Fitting a nanobody to a Gp15 family phage protein

How can a few antibody loops hold on to a surface that mixes greasy side chains with charged and polar ones? Covering nonpolar atoms is usually favorable, but a polar group stripped of water needs a new partner. That is the problem posed by this largely helical site on a Gp15 family bacteriophage protein from Lactobacillaceae. All structures and binding effects here come from computation, not experiment.

Target sequence: MFRLYEDLPDSVAVGGTMYHLNLDFANVLLAFDALQDKEMTSHDRLETALMLMAGEDLPDLEDWPDLWDAITGVLRAEDVHAVEYDQNGDPMPQHIQQRKPDFDFGQDAQLIYAAFWQTYGLDLFEQRGQMHWYKFQSLLAGLPDDTKFSRVRQIRGTKLSDIKDKKERAEMAKLKREVALVAVEDGEEEGGDAYGS

Starting nanobody: QVQLVESGGGVVQAGGSLRLSCAASGSIVFMAAMAWYRQAPGNVRRLVAAIDSILGRYNYEDSVRGRFTISRDNAENTVSLQMNSLKPEDTAIYYCNVEVIEAGSSEPESSWGQGTQVTVSS

Predicted starting complex, target first:
């Protein structure tokens, strides 16, 4: 949670060294794409993401885990959803509350672009270099239900078992297949979900 | 290259708690993924909990959600599983699995622990 009267975070301190971060939304998305690039080794993926986020003067390899933890901690600070409770009634830690996504920044890029234009009059290509990740996430979460992006997310999240009319259920099943997320090859599990990951 | 040592298993009464630990040693730069699996007698090995360190994502089997907590310690190259409110159906051999990035390696390496027995008596 950020405060409107305070600067947004732009650095992390790791081992007594301060690293200035490039938290522009486009740079963050580029770093995420680098991490998923199957043409690169895992070392090169992590190195590229760290260089994009924290600059080219990276610490020795031994310190990369702590640096990456600090960076992801900043990236996830605004990713809080409904609180879940354990069997004792205590709130579960935030990292346990993660949910399956109903959109993908790559697959849904055109829908996200159109939704920002429709809603805010913002051209996301013109906003590159000028929109902190927290601002981008806040605007994304604030998109109204009447964008095509929001409608696609609703279709993906609709449970077919909740639809009693057989014809309507068949039509929704067709829609869910048309907008399904592409499956992730690297061991995301599988089930009968509408998501393609 | 990468060796895993699991500990913390044992026998406990239903409702009790155990903490499993898995320490990785070797030329490890980064543990990119960590997981606990379990295998009950006569069944296949199934995922219990996992951390994707690169994407910062956590995943839990539905039957353990809210009862089990996976965590990691980068300084000690250790992944742990805190198991609370244990039930007899949690009885299994628990296996640690890690995917690591090693210095100079072009590909990530996956390693398995030998397994530690957890037995929950009713």
């Amino acid at each position: 949670m950020f405060r409107l009267y305070e600067d947004l975070p732009d650095s992390v301190a790791v081992g007594g060294t301060m690293y200035h971060l490039n938290l522009d939304f486009a740079n963050v998305l580029l770093a995420f794409d680098a991490l998923q690039d199957k043409e690169m080794t895992s070392h090169d993926r992590l190195e590229t993401a760290l260089m994009l986020m924290a600059g080219e003067d990276l610490p020795d390899l031994e310190d990369w885990p702590d640096l990456w933890d600090a960076i992801t901690g900043v990236l996830r600070a605004e990713d809080v959803h409904a609180v879940e409770y354990d069997q004792n009634g205590d709130p579960m830690p935030q990292h346990i509350q993660q949910r399956k996504p109903d959109f993908d920044f790559g697959q849904d890029a055109q829908l996200i672009y159109a939704a920002f234009w429709q809603t805010y009059g913002l051209d996301l290509f013109e906003q590159r270099g000028q929109m902190h990740w927290y601002k981008f996430q806040s605007l994304l979460a604030g998109l109204p239900d009447d964008t095509k992006f929001s409608r696609v997310r609703q279709i993906r999240g609709t449970k077919l078992s909740d639809i009693k009319d057989k014809k309507e259920r068949a039509e929704m099943a067709k829609l869910k297949r048309e907008v399904a997320l592409v499956a992730v090859e690297d061991g995301e599990e599988e089930g009968g979900d509408a998501y393609g990951s | 290259q990468v060796q895993l040592v699991e500990s913390g298993g044992g026998v406990v009464q239903a409702g009790g708690s155990l903490r499993l630990s898995c320490a990785a040693s070797g030329s490890i730069v980064f543990m990119a993924a960590m997981a606990w699996y379990r295998q009950a007698p006569g069944n296949v090995r199934r995922l219990v909990a996992a951390i994707d360190s690169i994407l910062g994502r956590y995943n839990y089997e539905d039957s353990v959600r809210g009862r089990f907590t996976i965590s990691r310690d980068n300084a000690e190259n250790t992944v742990s599983l805190q198991m609370n409110s244990l039930k007899p159906e949690d009885t299994a051999i628990y296996y640690c699995n890690v995917e690591v990035i090693e210095a100079g390696s072009s590909e990530p390496e996956s390693s398995w622990g030998q397994g530690t027995q957890v037995t929950v008596s009713s």

Residues are numbered sequentially along each chain, not by an antibody scheme. Every edit is in the binder, and each mutant is compared with the parent, the best design so far.

What does alanine 103 to arginine do to the predicted strength of the complex? Ala103, in the binder's CDR3 loop, has no steady contact with the target.

Result: It strengthens it, and this mutant becomes the parent. Arg103 lies against target Glu62 and forms a salt bridge, so the likely benefit is a long, positive side chain reaching an acid that alanine cannot. The binder also shifts, gaining contact between its Leu55 and target Leu35 while giving up backbone hydrogen bonds to target Trp68 and Gln98.

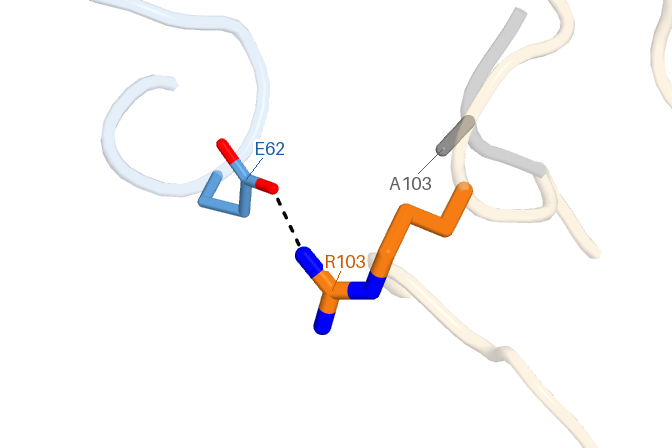
Alanine 103 to arginine beside target Glu62, with the old binder laid onto the new pose, the old side chain gray, the new one orange and the target blue. Each close-up shows one of several predicted models, with close polar atoms joined by dashes; the description keeps to bonds found in a majority of the models.

Do arginine 57 to serine and glutamate 99 to leucine improve predicted binding? Arg57, in CDR2, only grazes target Gln36. Glu99, in CDR3, hydrogen bonds to target Ser42.

Result: No, they make it far worse, and the parent stays. No reliable pose emerges. Leucine cannot hydrogen bond through its side chain, which makes the loss of Glu99 a plausible cause, but the two edits are not separated.

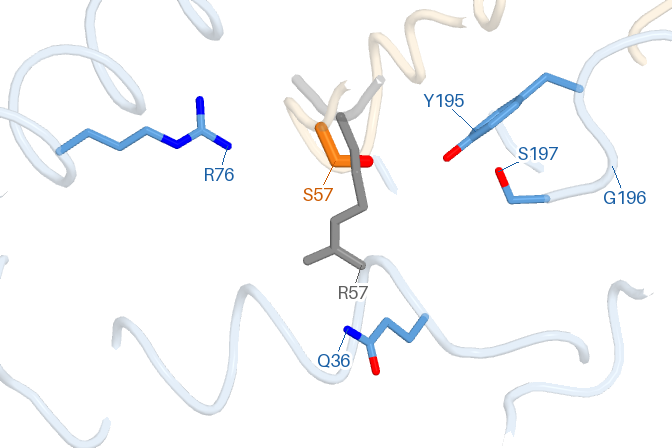
Arginine 57 to serine, with target Gln36, Arg76 and Tyr195.

Before leucine 55 to alanine and tyrosine 58 to alanine go on the order sheet, are they expected to hurt binding? Both sit in CDR2. Leu55 rests on target Leu35 and Gln36, with a backbone hydrogen bond to target Arg76, and Tyr58 rests on target His95.

Result: Yes, predicted binding suffers badly, and neither edit is kept. The binder finds no convincing placement. Trimming both side chains to methyl groups probably removes too much packing surface, though either could account for most of the damage.

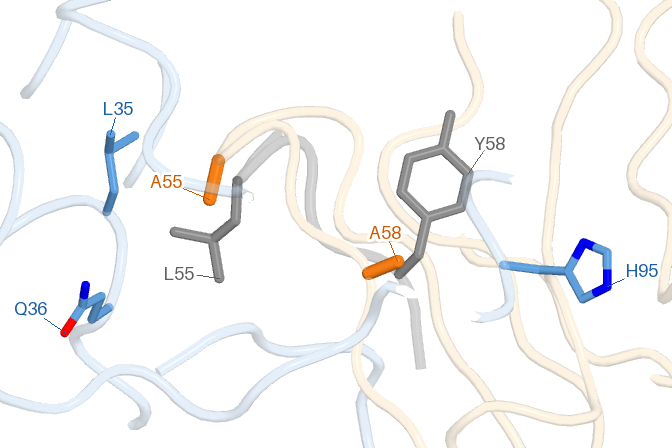
Leucine 55 and tyrosine 58 to alanine, with target Leu35, Gln36 and His95.

With isoleucine 54 to leucine, arginine 57 to phenylalanine and serine 106 to threonine, would the modelled complex be more or less stable? Ile54, in CDR2, sits against target Leu35, Ser42 and Leu46, and its backbone hydrogen bonds to target Trp68. Arg57 grazes target Gln36, and Ser106, in CDR3, lies on target His43.

Result: More stable in the model, and all three edits enter the parent. Leu54 and Thr106 keep their predecessors' partners, while Phe57 just brushes target Tyr195. Binder Val29 gains contact with target Pro65, and binder Leu55 loses its bond to target Arg76. A better nonpolar fit is possible, but the contacts single out no edit.

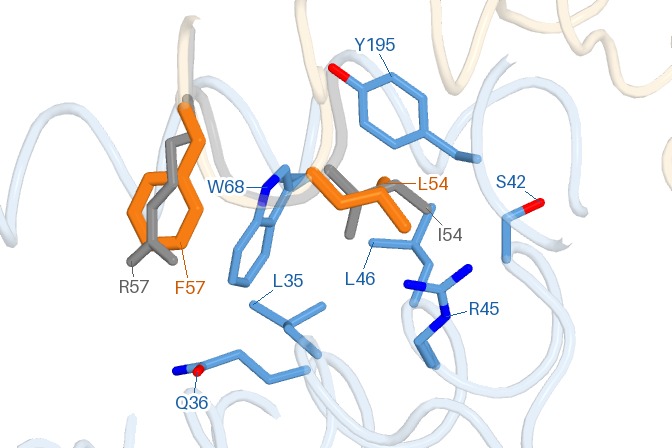
Isoleucine 54 to leucine and arginine 57 to phenylalanine, with target Leu35, Gln36, Ser42, Leu46 and Tyr195.

What do leucine 54 to phenylalanine and proline 108 to aspartate do to predicted binding strength? Leu54 packs against target Leu35, Ser42 and Leu46. Pro108, in CDR3, touches target Thr41 and His43.

Result: They strengthen it, giving a new parent. Phe54 keeps those partners and the backbone bond to target Trp68, and also reaches target Arg45. Asp108 stays on target Thr41 and hydrogen bonds to the backbone of target Ser42. As the pose adjusts, binder Leu55 meets target Phe32, and binder Tyr58 and Tyr60 move from target His95 to Gln97. The larger ring may fill the hydrophobic patch better, the new hydrogen bond may help, or both.

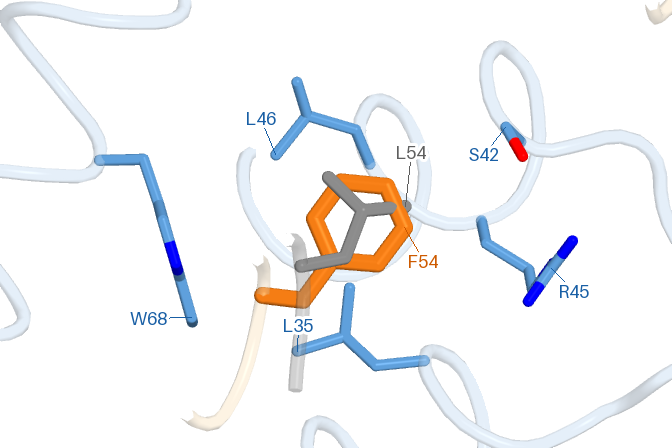
Leucine 54 to phenylalanine among target Leu35, Ser42, Arg45, Leu46 and Trp68.

Does tyrosine 58 to glycine improve predicted binding? This CDR2 tyrosine now leans on target Gln97.

Result: No, it makes it worse, so the tyrosine stays. Gly58 has no steady contact, the pose shifts, and hydrogen bonds from binder Tyr60 to target Gln97 and from the backbone of binder Phe68 to target Gln98 disappear. Removing the ring probably costs packing, and glycine may also loosen the loop.

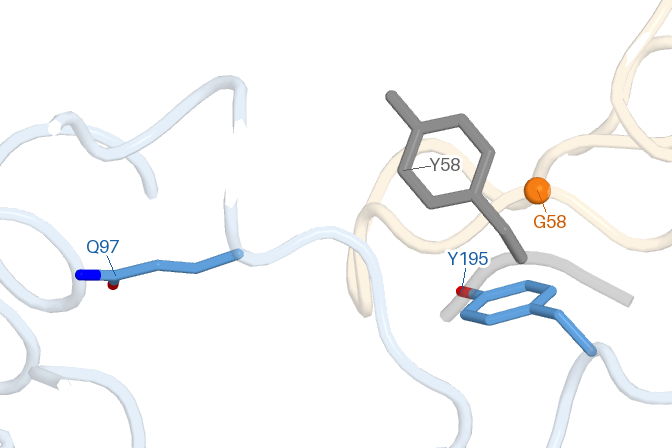
Tyrosine 58 to glycine, with target Gln97 and Tyr195.

Is serine 105 to aspartate expected to hurt binding? Ser105, in CDR3, makes only glancing contact with target His43.

Result: No, the prediction is essentially neutral, and the parent is unchanged. Asp105 finds no steady partner, so its charge probably stays in water, where it matters little.

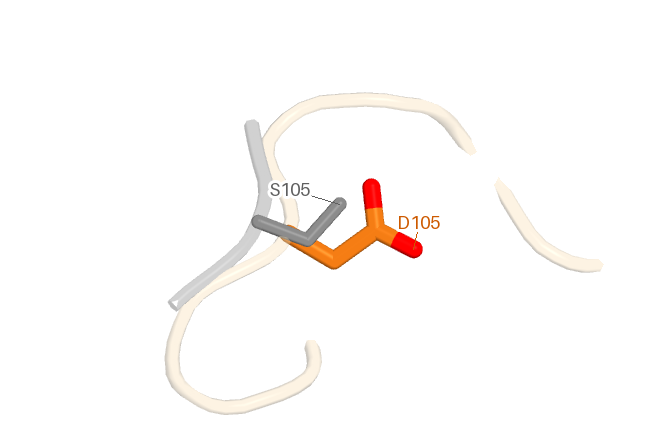
Serine 105 to aspartate, with no target residue near enough to draw.

If phenylalanine 30 to tyrosine, alanine 32 to proline and glycine 56 to asparagine went in, would the modelled complex be more or less stable? In CDR1, Phe30 lies on target Pro65 and Ala32 skims target Ser42. Gly56, in CDR2, has no steady contact.

Result: About equally stable in the model, so the parent stands. Tyr30 remains on target Pro65, Pro32 presses on target Ser42, and Asn56 grazes target Arg76. The pose moves, and binder Tyr60 loses its hydrogen bond to target Gln97. Gains and losses may cancel.

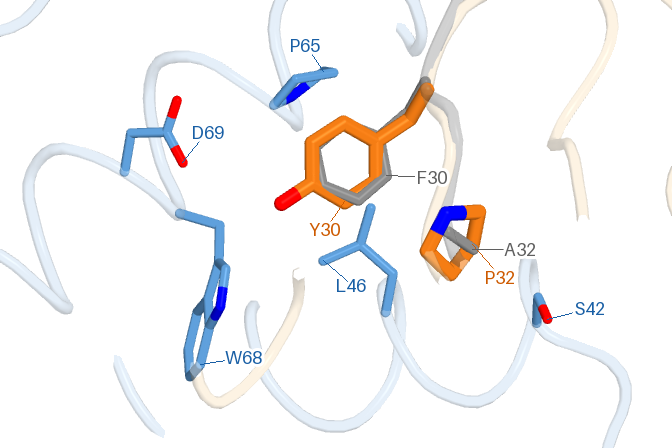
Phenylalanine 30 to tyrosine and alanine 32 to proline, with target Ser42, Pro65, Trp68 and Asp69.

What does aspartate 52 to glutamate do to the predicted strength of the complex? Asp52, in CDR2, does not steadily touch the target.

Result: Nothing notable, and the edit is dropped. The pose shifts, but Glu52 has no steady partner either. Lengthening an unpaired acid seems to offer little.

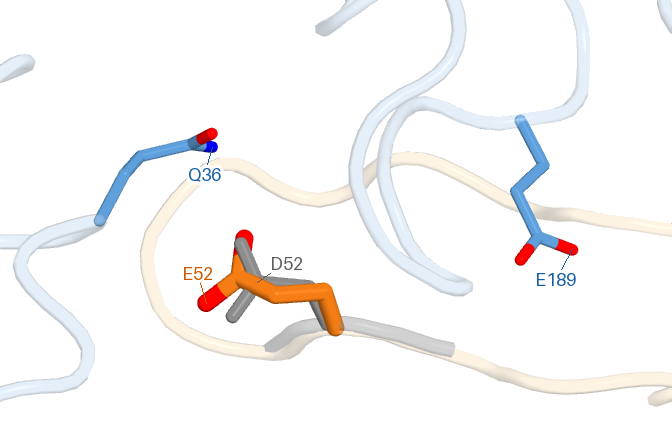
Aspartate 52 to glutamate, with target Gln36 and Glu189.

Do serine 53 to leucine and glycine 56 to asparagine improve predicted binding? Neither of these CDR2 residues holds a steady target contact in the parent.

Result: No, they are roughly neutral and are not carried forward. In a shifted pose, Leu53 makes no lasting contact and Asn56 only brushes target Arg76. The added hydrophobic bulk apparently has nothing to cover.

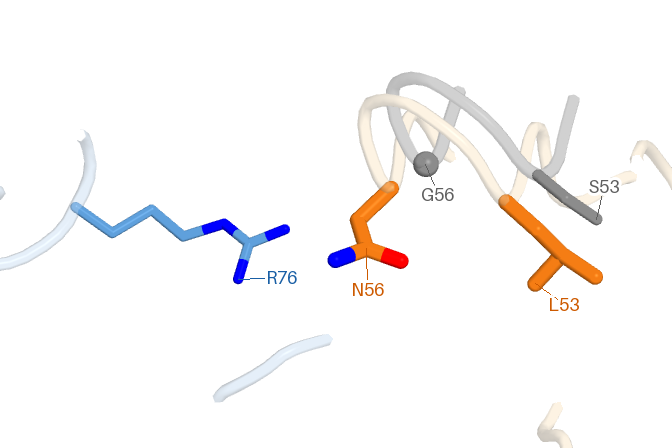
Glycine 56 to asparagine and serine 53 to leucine, with target Arg76.

Before phenylalanine 54 to proline, isoleucine 101 to arginine and aspartate 108 to histidine are ordered, are they expected to hurt binding? Phe54 covers target Leu35, Ser42, Arg45 and Leu46 and bonds to target Trp68 through its backbone. Ile101, in CDR3, nestles against target Ser42, His43, Leu46 and Leu61. Asp108 touches target Thr41 and bonds to the backbone of target Ser42.

Result: Yes, predicted binding suffers severely, and the parent is retained. No trustworthy pose remains. Proline removes the aromatic ring and constrains the backbone, arginine brings charge to a leucine-lined surface, and histidine may not reproduce the aspartate's hydrogen bond. Any of these could be responsible.

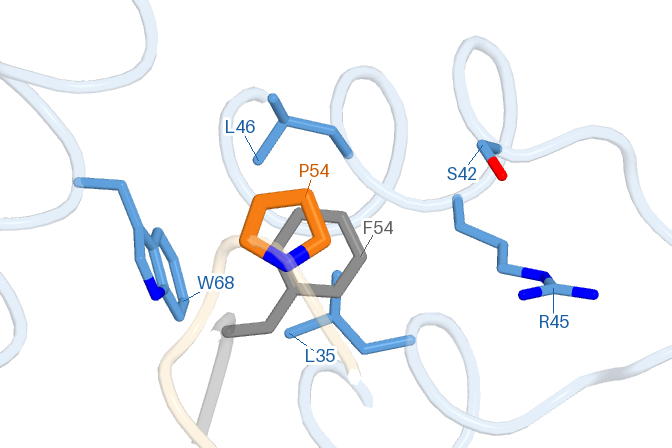
Phenylalanine 54 to proline, with target Leu35, Ser42, Arg45, Leu46 and Trp68.

With aspartate 52 to asparagine, glycine 56 to asparagine and phenylalanine 57 to isoleucine, would the modelled complex be more or less stable? Within CDR2, Asp52 and Gly56 lack steady contacts, and Phe57 now skims target Gln36.

Result: About equally stable in the model, so the parent stays. Asn52 grazes target Leu35, Asn56 grazes target Arg76, and Ile57 has no steady partner. The shifted binder sets its Tyr37 on target Tyr195 and pairs its Arg46 with target Glu188, yet these new contacts bring no clear gain.

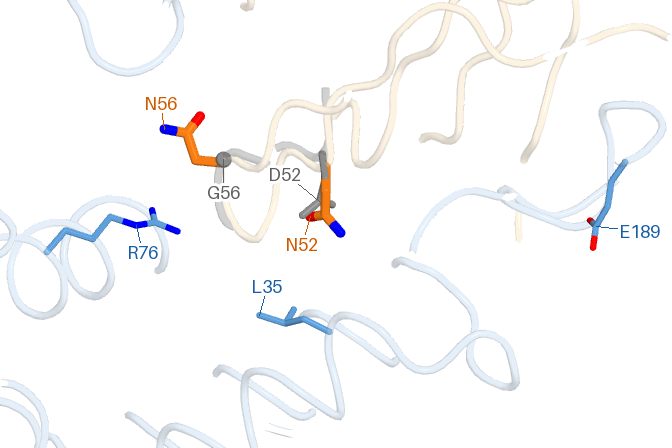
Glycine 56 and aspartate 52 to asparagine, with target Leu35, Arg76 and Glu189.

What do phenylalanine 30 to tyrosine and glycine 56 to asparagine, as a pair, do to predicted binding strength? Phe30 rests on target Pro65, while Gly56 has no steady partner.

Result: They strengthen it, and this mutant becomes the parent. Tyr30 keeps its ring on target Pro65 and Asn56 lightly touches target Arg76, contacts that do not explain the gain. The same pair was neutral when Pro32 came with it, suggesting that the proline offsets the benefit. Asn56 also appeared in neutral mutants without Tyr30, but neither edit is tested alone.

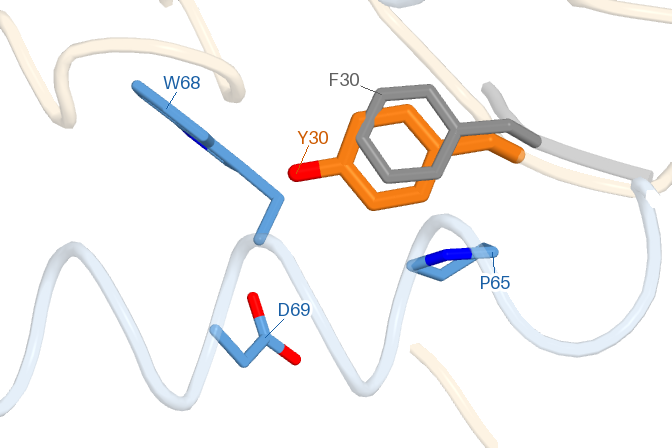
Phenylalanine 30 to tyrosine, with target Pro65, Trp68 and Asp69.

Do alanine 32 to proline and serine 53 to leucine improve predicted binding? Ala32 skims target Ser42, and Ser53 has no steady contact.

Result: No, they make it worse, and both are discarded. Pro32 only brushes target Ser42, as Leu53 does target Trp68. The pose shifts, bringing binder Val29 onto target Glu62 but breaking backbone hydrogen bonds from binder Gly66 and Phe68 to target Gln98. The edits may unseat the framework while adding little packing of their own.

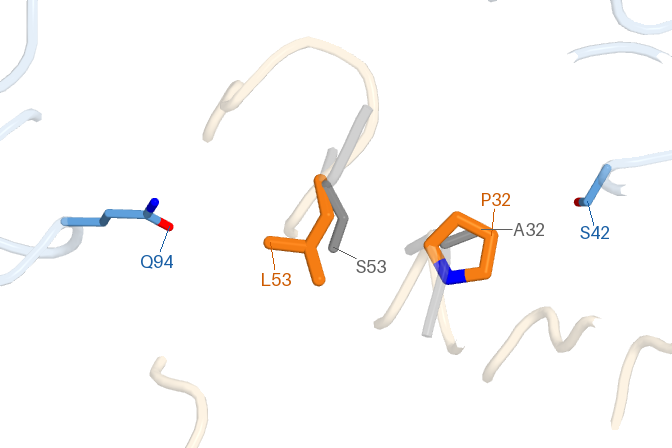
Alanine 32 to proline and serine 53 to leucine, with target Ser42 and Gln94.

Are tyrosine 30 to phenylalanine and phenylalanine 54 to leucine expected to hurt binding? Tyr30 lies on target Pro65. Phe54 packs against target Leu35, Ser42 and Leu46, with its backbone bonded to target Trp68.

Result: Yes, predicted binding suffers, and the parent is kept. Both replacements retain those partners, but the binder shifts. Its Leu55 leaves target Phe32, its Arg65 no longer packs on target Lys100, and its Gly66 loses the bond to target Gln98. The larger side chains may help seat the rest of the interface, though their shares cannot be separated.

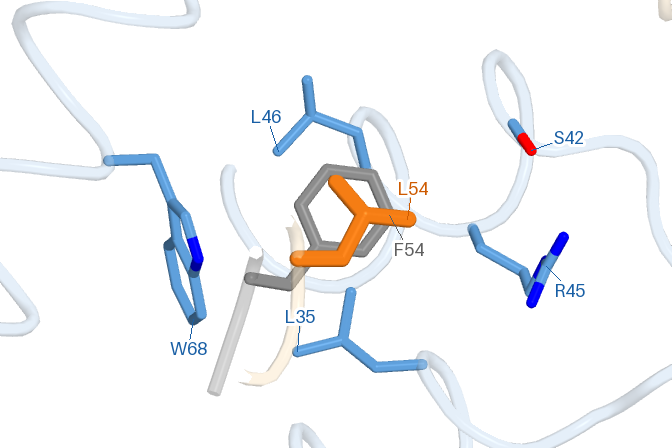
Phenylalanine 54 to leucine, with target Leu35, Ser42, Arg45, Leu46 and Trp68.

The best design overall is therefore the parent carrying Tyr30, Phe54, Asn56, Phe57, Arg103, Thr106 and Asp108. It is predicted to bind far better than the starting nanobody, with a confidently modelled interface.

Final nanobody: QVQLVESGGGVVQAGGSLRLSCAASGSIVYMAAMAWYRQAPGNVRRLVAAIDSFLNFYNYEDSVRGRFTISRDNAENTVSLQMNSLKPEDTAIYYCNVEVIERGSTEDESSWGQGTQVTVSS

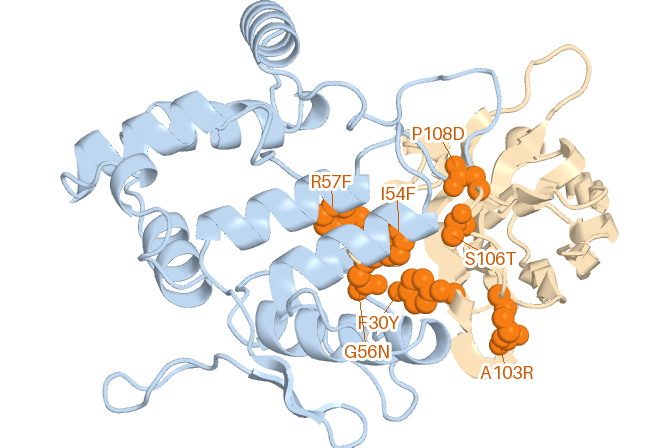
The whole final complex, with the target pale blue, the binder pale orange and side chains that differ from the start as orange spheres.

What does this target want from a binder? The predictions favor a hydrophobic center: an aromatic ring at binder position 54 against target Leu35 and Leu46, leucine at 55 against target Phe32 and Leu35, and isoleucine at 101 against target Leu46 and Leu61. Beside it, the favored design lays Val29 and Tyr30 on target Pro65.

Around that center, the predictions favor matched polar partners. The clearest single gain is binder Arg103, paired with target Glu62. Binder Glu99 engages target Ser42 and Arg45, binder Asp108 bonds to the backbone of target Ser42, and binder Thr106 lies on target His43. The framework contributes hydrogen bonds to target Gln98, and these often slip in mutants predicted to be weaker.

The predictions argue against stripping the ring from binder Tyr58 and, less firmly, against proline at 32. They also disfavor combinations that shrink or charge the hydrophobic center or replace Glu99 with a nonpolar residue. The edits tried at binder positions 52, 53 and 105 find no firm partner and bring no predicted gain.